# Antibody Fv design against the exodeoxyribonuclease 7 small subunit

Target, the exodeoxyribonuclease 7 small subunit of Eremococcus coleocola: MTEIKNEPKDFEAALAELEQIVSQLEQGNLPLEEAIEAYKRGTQLSQFCKNKLTSAQETVAKLMTDQGSVPLDKE

Starting Fv, with heavy (HC) and light (LC) chains each numbered sequentially: VH: QVQLKQSGPGLVAPSQSLSITCTVSGFSITDYYFSWVRQPPGKGLEWLGVILPSGLTSYNSALKSRLTISKDNSKSQVFLKMNSLQSEDTARYYCASGEMYDGAMTYWGQGTSVTVSA VL: DVLMTQSPLSLPVSLGDQASISCRSSQSLVGLLGNNLLEWYLQKPGQSPKLLIYKASNRASGVPNRFSGSGSGTDFTLKISRVEAEDLGVYYCFQSRRYPHTFGGGTKLEIK

In silico complex, binder last:
Amino acid sequence: MTEIKNEPKDFEAALAELEQIVSQLEQGNLPLEEAIEAYKRGTQLSQFCKNKLTSAQETVAKLMTDQGSVPLDKE
Amino acid sequence: QVQLKQSGPGLVAPSQSLSITCTVSGFSITDYYFSWVRQPPGKGLEWLGVILPSGLTSYNSALKSRLTISKDNSKSQVFLKMNSLQSEDTARYYCASGEMYDGAMTYWGQGTSVTVSA
Amino acid sequence: DVLMTQSPLSLPVSLGDQASISCRSSQSLVGLLGNNLLEWYLQKPGQSPKLLIYKASNRASGVPNRFSGSGSGTDFTLKISRVEAEDLGVYYCFQSRRYPHTFGGGTKLEIK
Repeated sequence: MTEIKNEPKDFEAALAELEQIVSQLEQGNLPLEEAIEAYKRGTQLSQFCKNKLTSAQETVAKLMTDQGSVPLDKE
Repeated sequence: QVQLKQSGPGLVAPSQSLSITCTVSGFSITDYYFSWVRQPPGKGLEWLGVILPSGLTSYNSALKSRLTISKDNSKSQVFLKMNSLQSEDTARYYCASGEMYDGAMTYWGQGTSVTVSA
Repeated sequence: DVLMTQSPLSLPVSLGDQASISCRSSQSLVGLLGNNLLEWYLQKPGQSPKLLIYKASNRASGVPNRFSGSGSGTDFTLKISRVEAEDLGVYYCFQSRRYPHTFGGGTKLEIK
């Protein structure tokens, strides 16, 4: 898992940048090297969003079982 | 508090290059996108290109071969370079910025008036 | 490229009138997240453009509520309920859905 370079401020910023990255790819006339860089960034943003969602799910599950420690299910 | 301050030459000979620097104060540019927009005298606004927080760029189709947008996060600066200027490139050039979340150009520089003399 | 067509090109009004400006795009401006990626800017004489509306209908900070944006897809409208002297200038619509991003041709709001 590669570290995200220039990490987004938050989930909403990541989604917005991802939308613009997809728009660049939809343009359909990017040189191959530029298309690869856009795809790499899009993948990084997608992973950032997935990690934020997973962390939020774990937090909610923990709060719902705070009367006793119950391990969260594995993903 | 937020300020986009532009610098660059005002008079350029034909076939020469234009370089404009947009210096930002009041926020870290790492999380912002920047656009360049120009306006010929008496005419409308024309989008030139954008640089995303990641550093990825996109340009106006007709001008792409002559444009380069770049930035230096550590100096809080964004750059426009345009080659092979002609008289029709005479215009006021603006940098503009916004947070990715809003998707809009909230902050604008004062503009740089560029004249390409014959 | 997405063509942005504004009408009218010039809109003479009396102060206190309602004004309505149309913007039509050659392609849908609905983004992947469901928002209309359409903005409105006002440029007063001698000034830089100023954001009025983003995502078709959201007023930017400090913009009076007499300004309202509406529309979706390819047809958008900016309305000013009661024109004031400070509203005079040129209005531009702008799309950020597809690259290259593009402006409309502008609508000049001026006194009769």

Every structure and binding outcome here comes from computation, and none has been measured in an experiment.

Mutant 1. HC S54N is predicted to be strongly deleterious compared with the starting design, which remains the reference. In CDR-H2, HC Ser54 hydrogen-bonds to target Glu17 through both backbone and side chain, and rests against target Arg41. The mutant cannot be placed reliably on the target, so its contacts are unknown. Asparagine is also polar, but its larger amide may not fit where the small hydroxyl does.

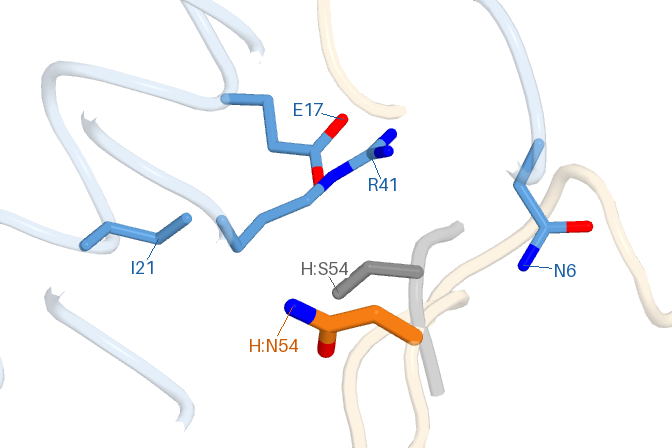
HC S54N, with the old side chain in gray, the new one in orange, and target Asn6, Glu17, Ile21 and Arg41 in blue. The close-ups each come from a single predicted structure, whose polar contacts are dashed; the text follows the consensus of the predictions, so the two can differ.

Mutant 2. With HC T57I, the modelled interaction gets stronger, and this mutant becomes the reference. The change keeps a beta-branched side chain in CDR-H2 while making it nonpolar. Both threonine and isoleucine only graze target Gln24, so the contacts do not explain the gain.

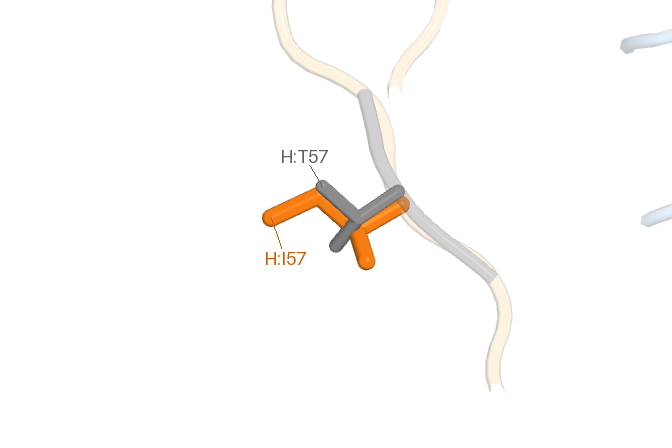
HC T57I, with no target residue near enough to be drawn.

Mutant 3. HC T30S is predicted to be neutral and is not carried forward. HC Thr30, in CDR-H1, makes a backbone hydrogen bond to Asn6 in the target's N-terminal loop, whereas serine only brushes that residue. Neither the threonine methyl group nor this bond seems to contribute much.

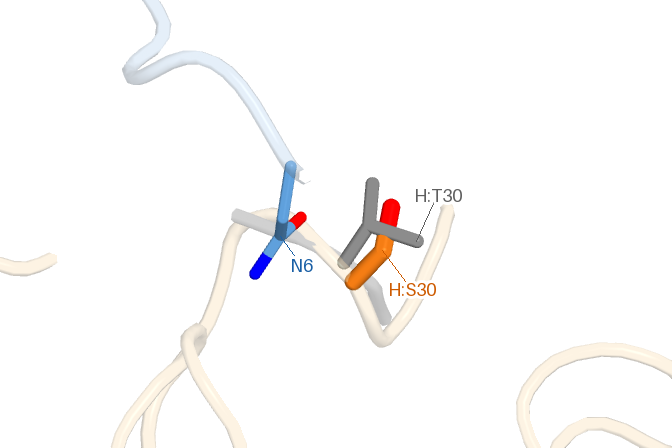
HC T30S beside target Asn6.

Mutant 4. HC S58D is computed to be unfavorable, so the reference stands. HC Ser58 in CDR-H2 lies just within reach of target Gln24 and Gln27, and aspartate makes similarly faint contact with target Gln24 and Leu30. The added negative charge finds no partner and may be repelled by this glutamate-rich target.

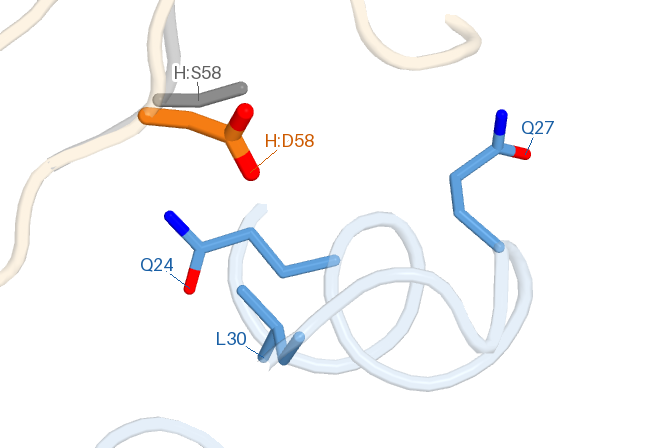
HC S58D with target Gln24, Gln27 and Leu30.

Mutant 5. HC L56K makes the modelled interaction much weaker and is dropped. From CDR-H2, HC Leu56 nestles among target Ile21, Glu37, Ala38 and Arg41. No dependable pose emerges for the mutant. The site probably offers a mostly nonpolar surface, including the aliphatic stems of its charged residues, where burying a lysine amine would be costly despite the nearby glutamate.

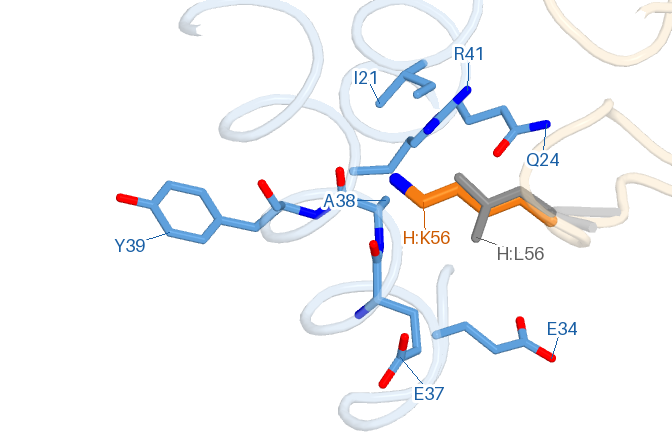
HC L56K laid onto the reference pose, among target residues including Ile21, Glu37, Ala38 and Arg41.

Mutant 6. LC L37I + LC Y99F is predicted to be strongly deleterious, and neither change is kept. LC Leu37 in CDR-L1 only skims target Glu19 and Gln20. LC Tyr99 in CDR-L3 hydrogen-bonds to target Gln20 and lies along the helix over Gln20, Ser23, Gln24 and Gln27. The mutant's placement is uncertain. Loss of the tyrosine hydroxyl and altered branching at LC position 37 could both contribute, but this pair cannot separate them.

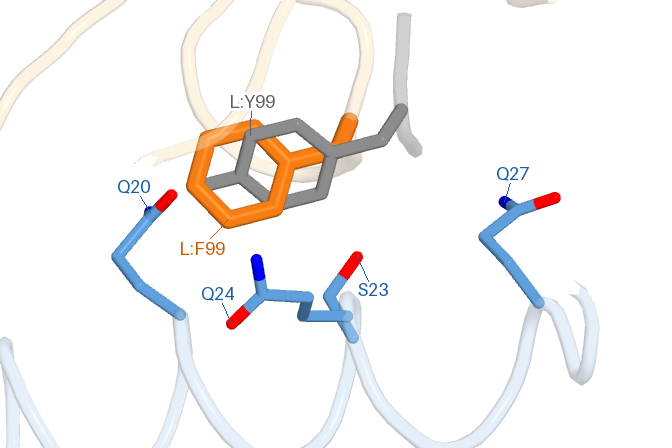
LC Y99F with target Gln20, Ser23, Gln24 and Gln27.

Mutant 7. LC L32Y is computed to be favorable and joins the reference. In CDR-L1, LC Leu32 contacts target Val22 and hydrogen-bonds through its backbone to target Glu19. Tyrosine keeps both interactions, adds packing against target Glu19 and Glu26, and hydrogen-bonds to Glu26. The gain plausibly comes from a ring that covers more of the helix while carrying a donor to the carboxylate.

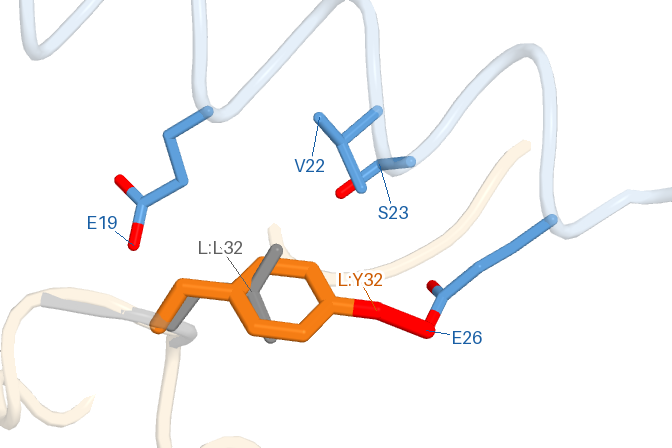
LC L32Y with target Glu19, Val22, Ser23 and Glu26.

Mutant 8. HC D31H is predicted to be beneficial, giving a new reference. HC Asp31 in CDR-H1 has only marginal contact with target Lys9, despite their opposite charges. Histidine packs against that lysine and hydrogen-bonds to the backbone of target Glu7. Elsewhere, the salt bridge from LC Arg98 to target Glu26 disappears, a loss that the closer fit to the N-terminal loop appears to outweigh.

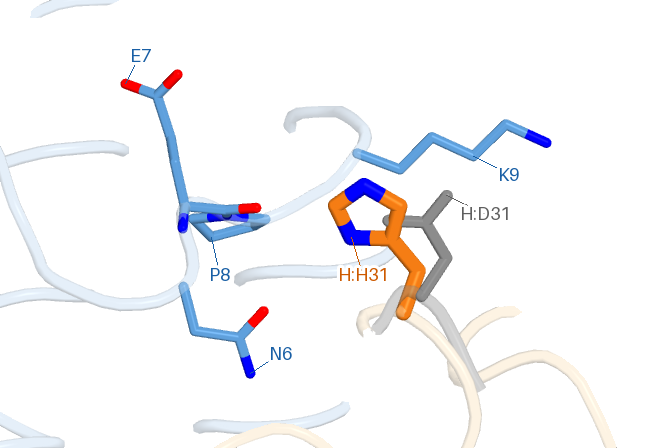
HC D31H with target Asn6, Glu7, Pro8 and Lys9.

Mutant 9. With LC Y32F + LC Y99H, the modelled interaction gets weaker, so both tyrosines stay. LC Phe32 keeps the backbone bond to target Glu19 and contacts Leu18, Glu19 and Val22, but no longer engages Glu26. LC His99 hydrogen-bonds to target Gln20 and Ser23, yet gives up packing against Gln20 and Gln27. Elsewhere, LC Leu33 loses its hold on target Glu19, and LC Arg97 loses a hydrogen bond to target Ser23. A new bond from HC Lys64 to the backbone of target Asn29 and the restored LC Arg98 salt bridge apparently do not compensate. The cost cannot be assigned to either change alone.

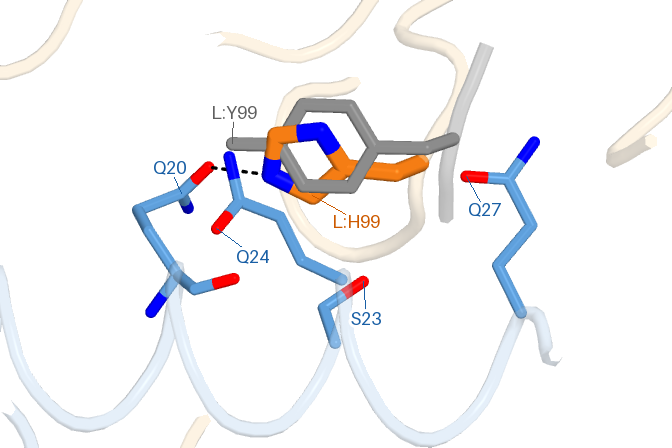
LC Y99H with target Gln20, Ser23, Gln24 and Gln27.

Mutant 10. HC L52Q + LC Y99D is computed to be highly unfavorable and is discarded. HC Leu52 in CDR-H2 and LC Tyr99 both press against target Gln20, and the mutant yields no trustworthy complex. Replacing a hydrophobic side chain with an amide, and a ring with a short carboxylate, may dismantle the packing around that glutamine, though each change's share is unknown.

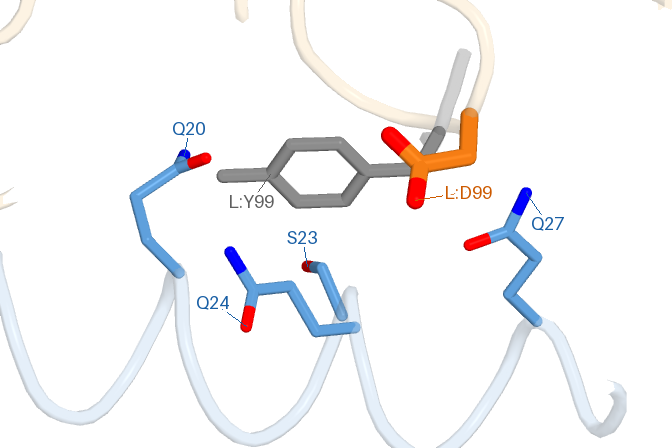
LC Y99D laid onto the reference pose, with target Gln20, Ser23, Gln24 and Gln27.

Mutant 11. HC S58D, now made in the updated reference, is predicted to be strongly deleterious, and serine stays. Here HC Ser58 packs against target Gln24, which it previously only grazed, and the mutant has no reliable pose. The closer approach may leave less room for a solvated carboxylate, which would fit the larger penalty than in mutant 4.

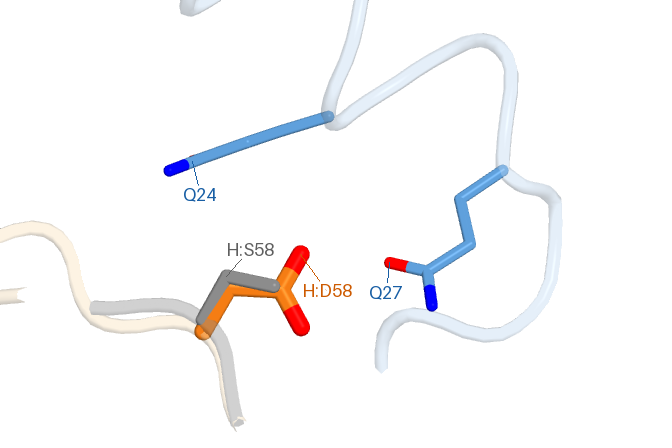
HC S58D laid onto the reference pose, with target Gln24 and Gln27.

Mutant 12. For HC S58H + HC M100Y, the modelled interaction gets much weaker, leaving the reference unchanged. HC Ser58 meets target Gln24, while HC Met100 in CDR-H3 lies across target Ala13, Ala16 and Glu17. The mutant's binding geometry is unresolved. Both changes put a rigid ring in place of a small or flexible side chain, and either could crowd the helix.

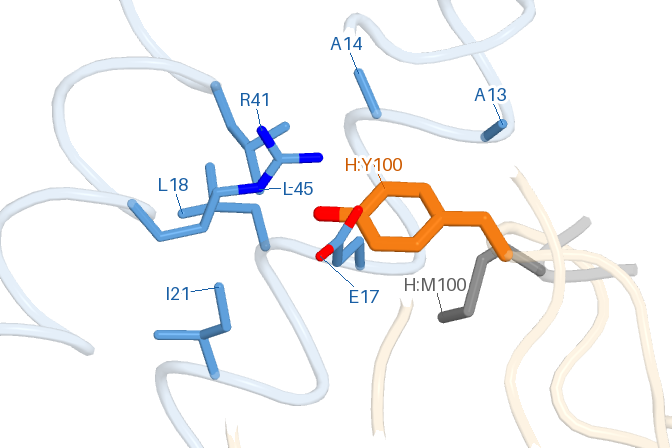
HC M100Y laid onto the reference pose, among target residues including Ala13, Glu17, Ile21 and Arg41.

Mutant 13. LC Y99F alone is computed to be unfavorable and is not adopted. Phenylalanine still covers target Gln20, Ser23 and Gln24, but lacks tyrosine's hydrogen bond to Gln20 and contact with Gln27. HC Ile57 gains a backbone bond to target Gln24 as HC Ser58 loses its packing there, and LC Arg98 again pairs with target Glu26. Since only the hydroxyl is removed, that group appears to matter. The steeper fall in mutant 6 hints at an added cost from LC L37I, although the reference differs.

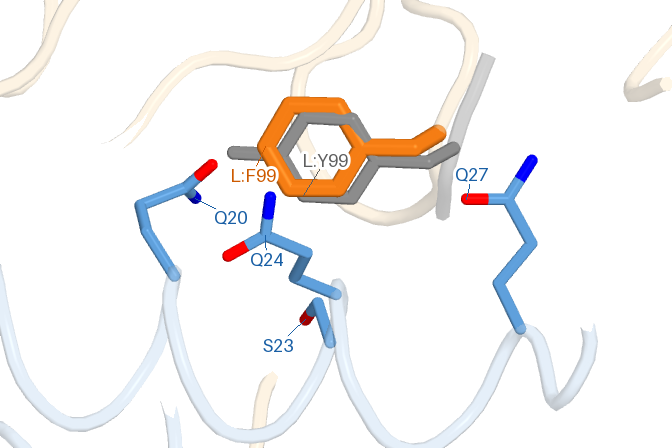
LC Y99F beside target Gln20, Ser23, Gln24 and Gln27.

Mutant 14. HC P53A is predicted to be deleterious, so proline remains. In CDR-H2, HC Pro53 rests on target Glu17 and makes a backbone hydrogen bond to target Asn6, while alanine scarcely reaches either. The proline ring probably supplies packing surface and helps hold the loop in shape.

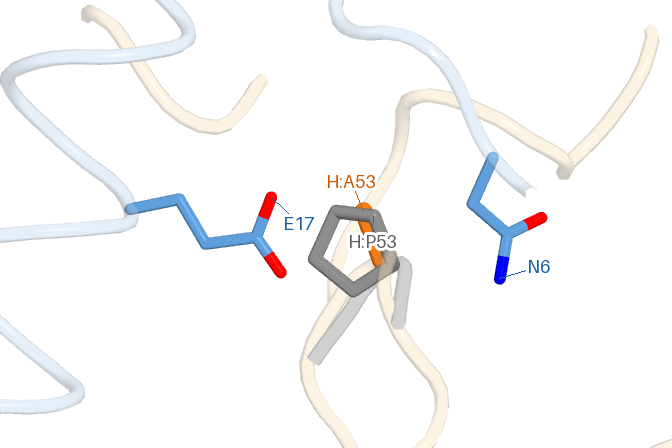
HC P53A with target Asn6 and Glu17.

Mutant 15. HC D102Q + LC V30L is computed to be favorable, and both changes enter the reference. Neither position, in CDR-H3 and CDR-L1 respectively, touches the target consistently before or after, so direct contacts offer no explanation. Removing a negative charge could help against an acidic target, or leucine could support its loop, but neither change is tested alone.

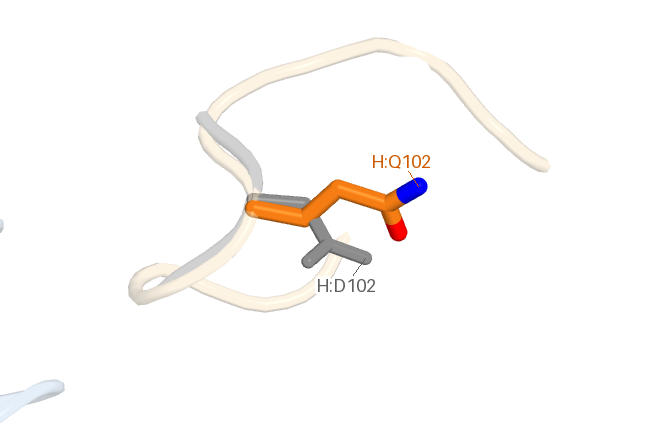
HC D102Q, with no target residue near enough to be drawn.

Mutant 16. With LC Y32W, the modelled interaction gets weaker, and tyrosine is retained. Tryptophan keeps the backbone bond to target Glu19 and packs against Leu15, Leu18, Glu19 and Val22, but loses tyrosine's packing and hydrogen bond with Glu26. HC Pro53 also loses its packing against target Glu17. Leucine and phenylalanine likewise miss Glu26, suggesting that reaching it matters more than bulk at this position.

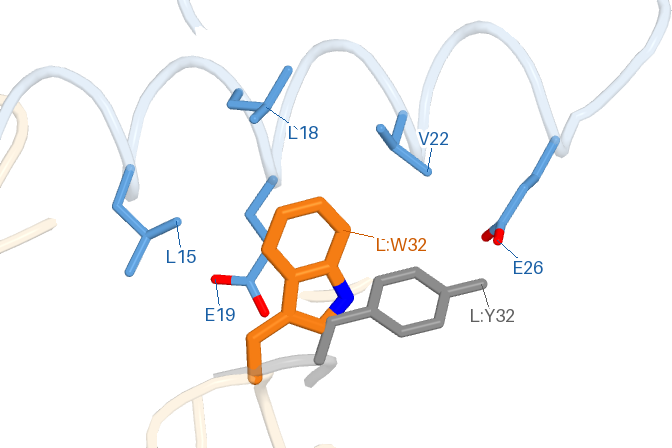
LC Y32W with target Leu15, Leu18, Glu19, Val22 and Glu26.

The best design overall is mutant 15, which carries HC D31H + HC T57I + HC D102Q + LC V30L + LC L32Y. Its predicted interaction is far stronger than that of the starting design, and its interface is modelled with confidence.

Final sequence: VH: QVQLKQSGPGLVAPSQSLSITCTVSGFSITHYYFSWVRQPPGKGLEWLGVILPSGLISYNSALKSRLTISKDNSKSQVFLKMNSLQSEDTARYYCASGEMYQGAMTYWGQGTSVTVSA VL: DVLMTQSPLSLPVSLGDQASISCRSSQSLLGYLGNNLLEWYLQKPGQSPKLLIYKASNRASGVPNRFSGSGSGTDFTLKISRVEAEDLGVYYCFQSRRYPHTFGGGTKLEIK

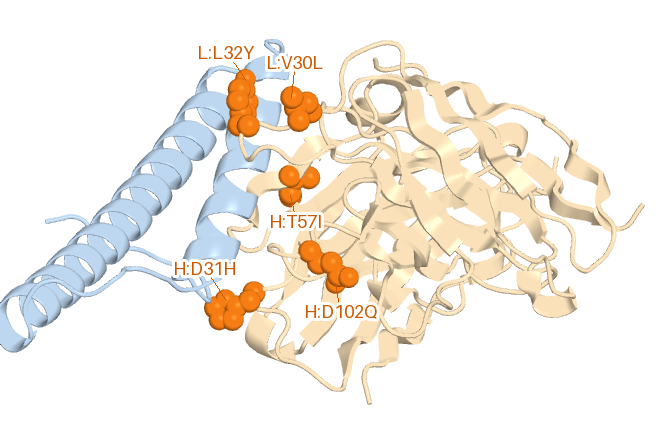
The whole final complex, with the target in pale blue, the binder in pale orange, and side chains that differ from the start as orange spheres.

The predictions favor a binder that follows the target helix from Glu12 to Gln27, with target Gln20 held by packing from HC Leu52 and hydrogen bonds from LC Ser96, Tyr99 and His101. They favor tyrosine at LC positions 32 and 99, where it combines ring packing with hydrogen bonds to target Glu26 and Gln20, respectively. LC Leu33 and Arg97 and HC Met100 and Tyr101 extend the contact along the helix.

In CDR-H2, the models prefer proline at HC position 53, small serines at 54 and 58, and nonpolar side chains at 56 and 57. Histidine at HC position 31 suits the target loop around Lys9. The predictions argue against lysine at HC position 56, aspartate at HC position 58, introducing rings at HC positions 58 and 100 together, and treating other aromatic residues as equivalents of the two LC tyrosines.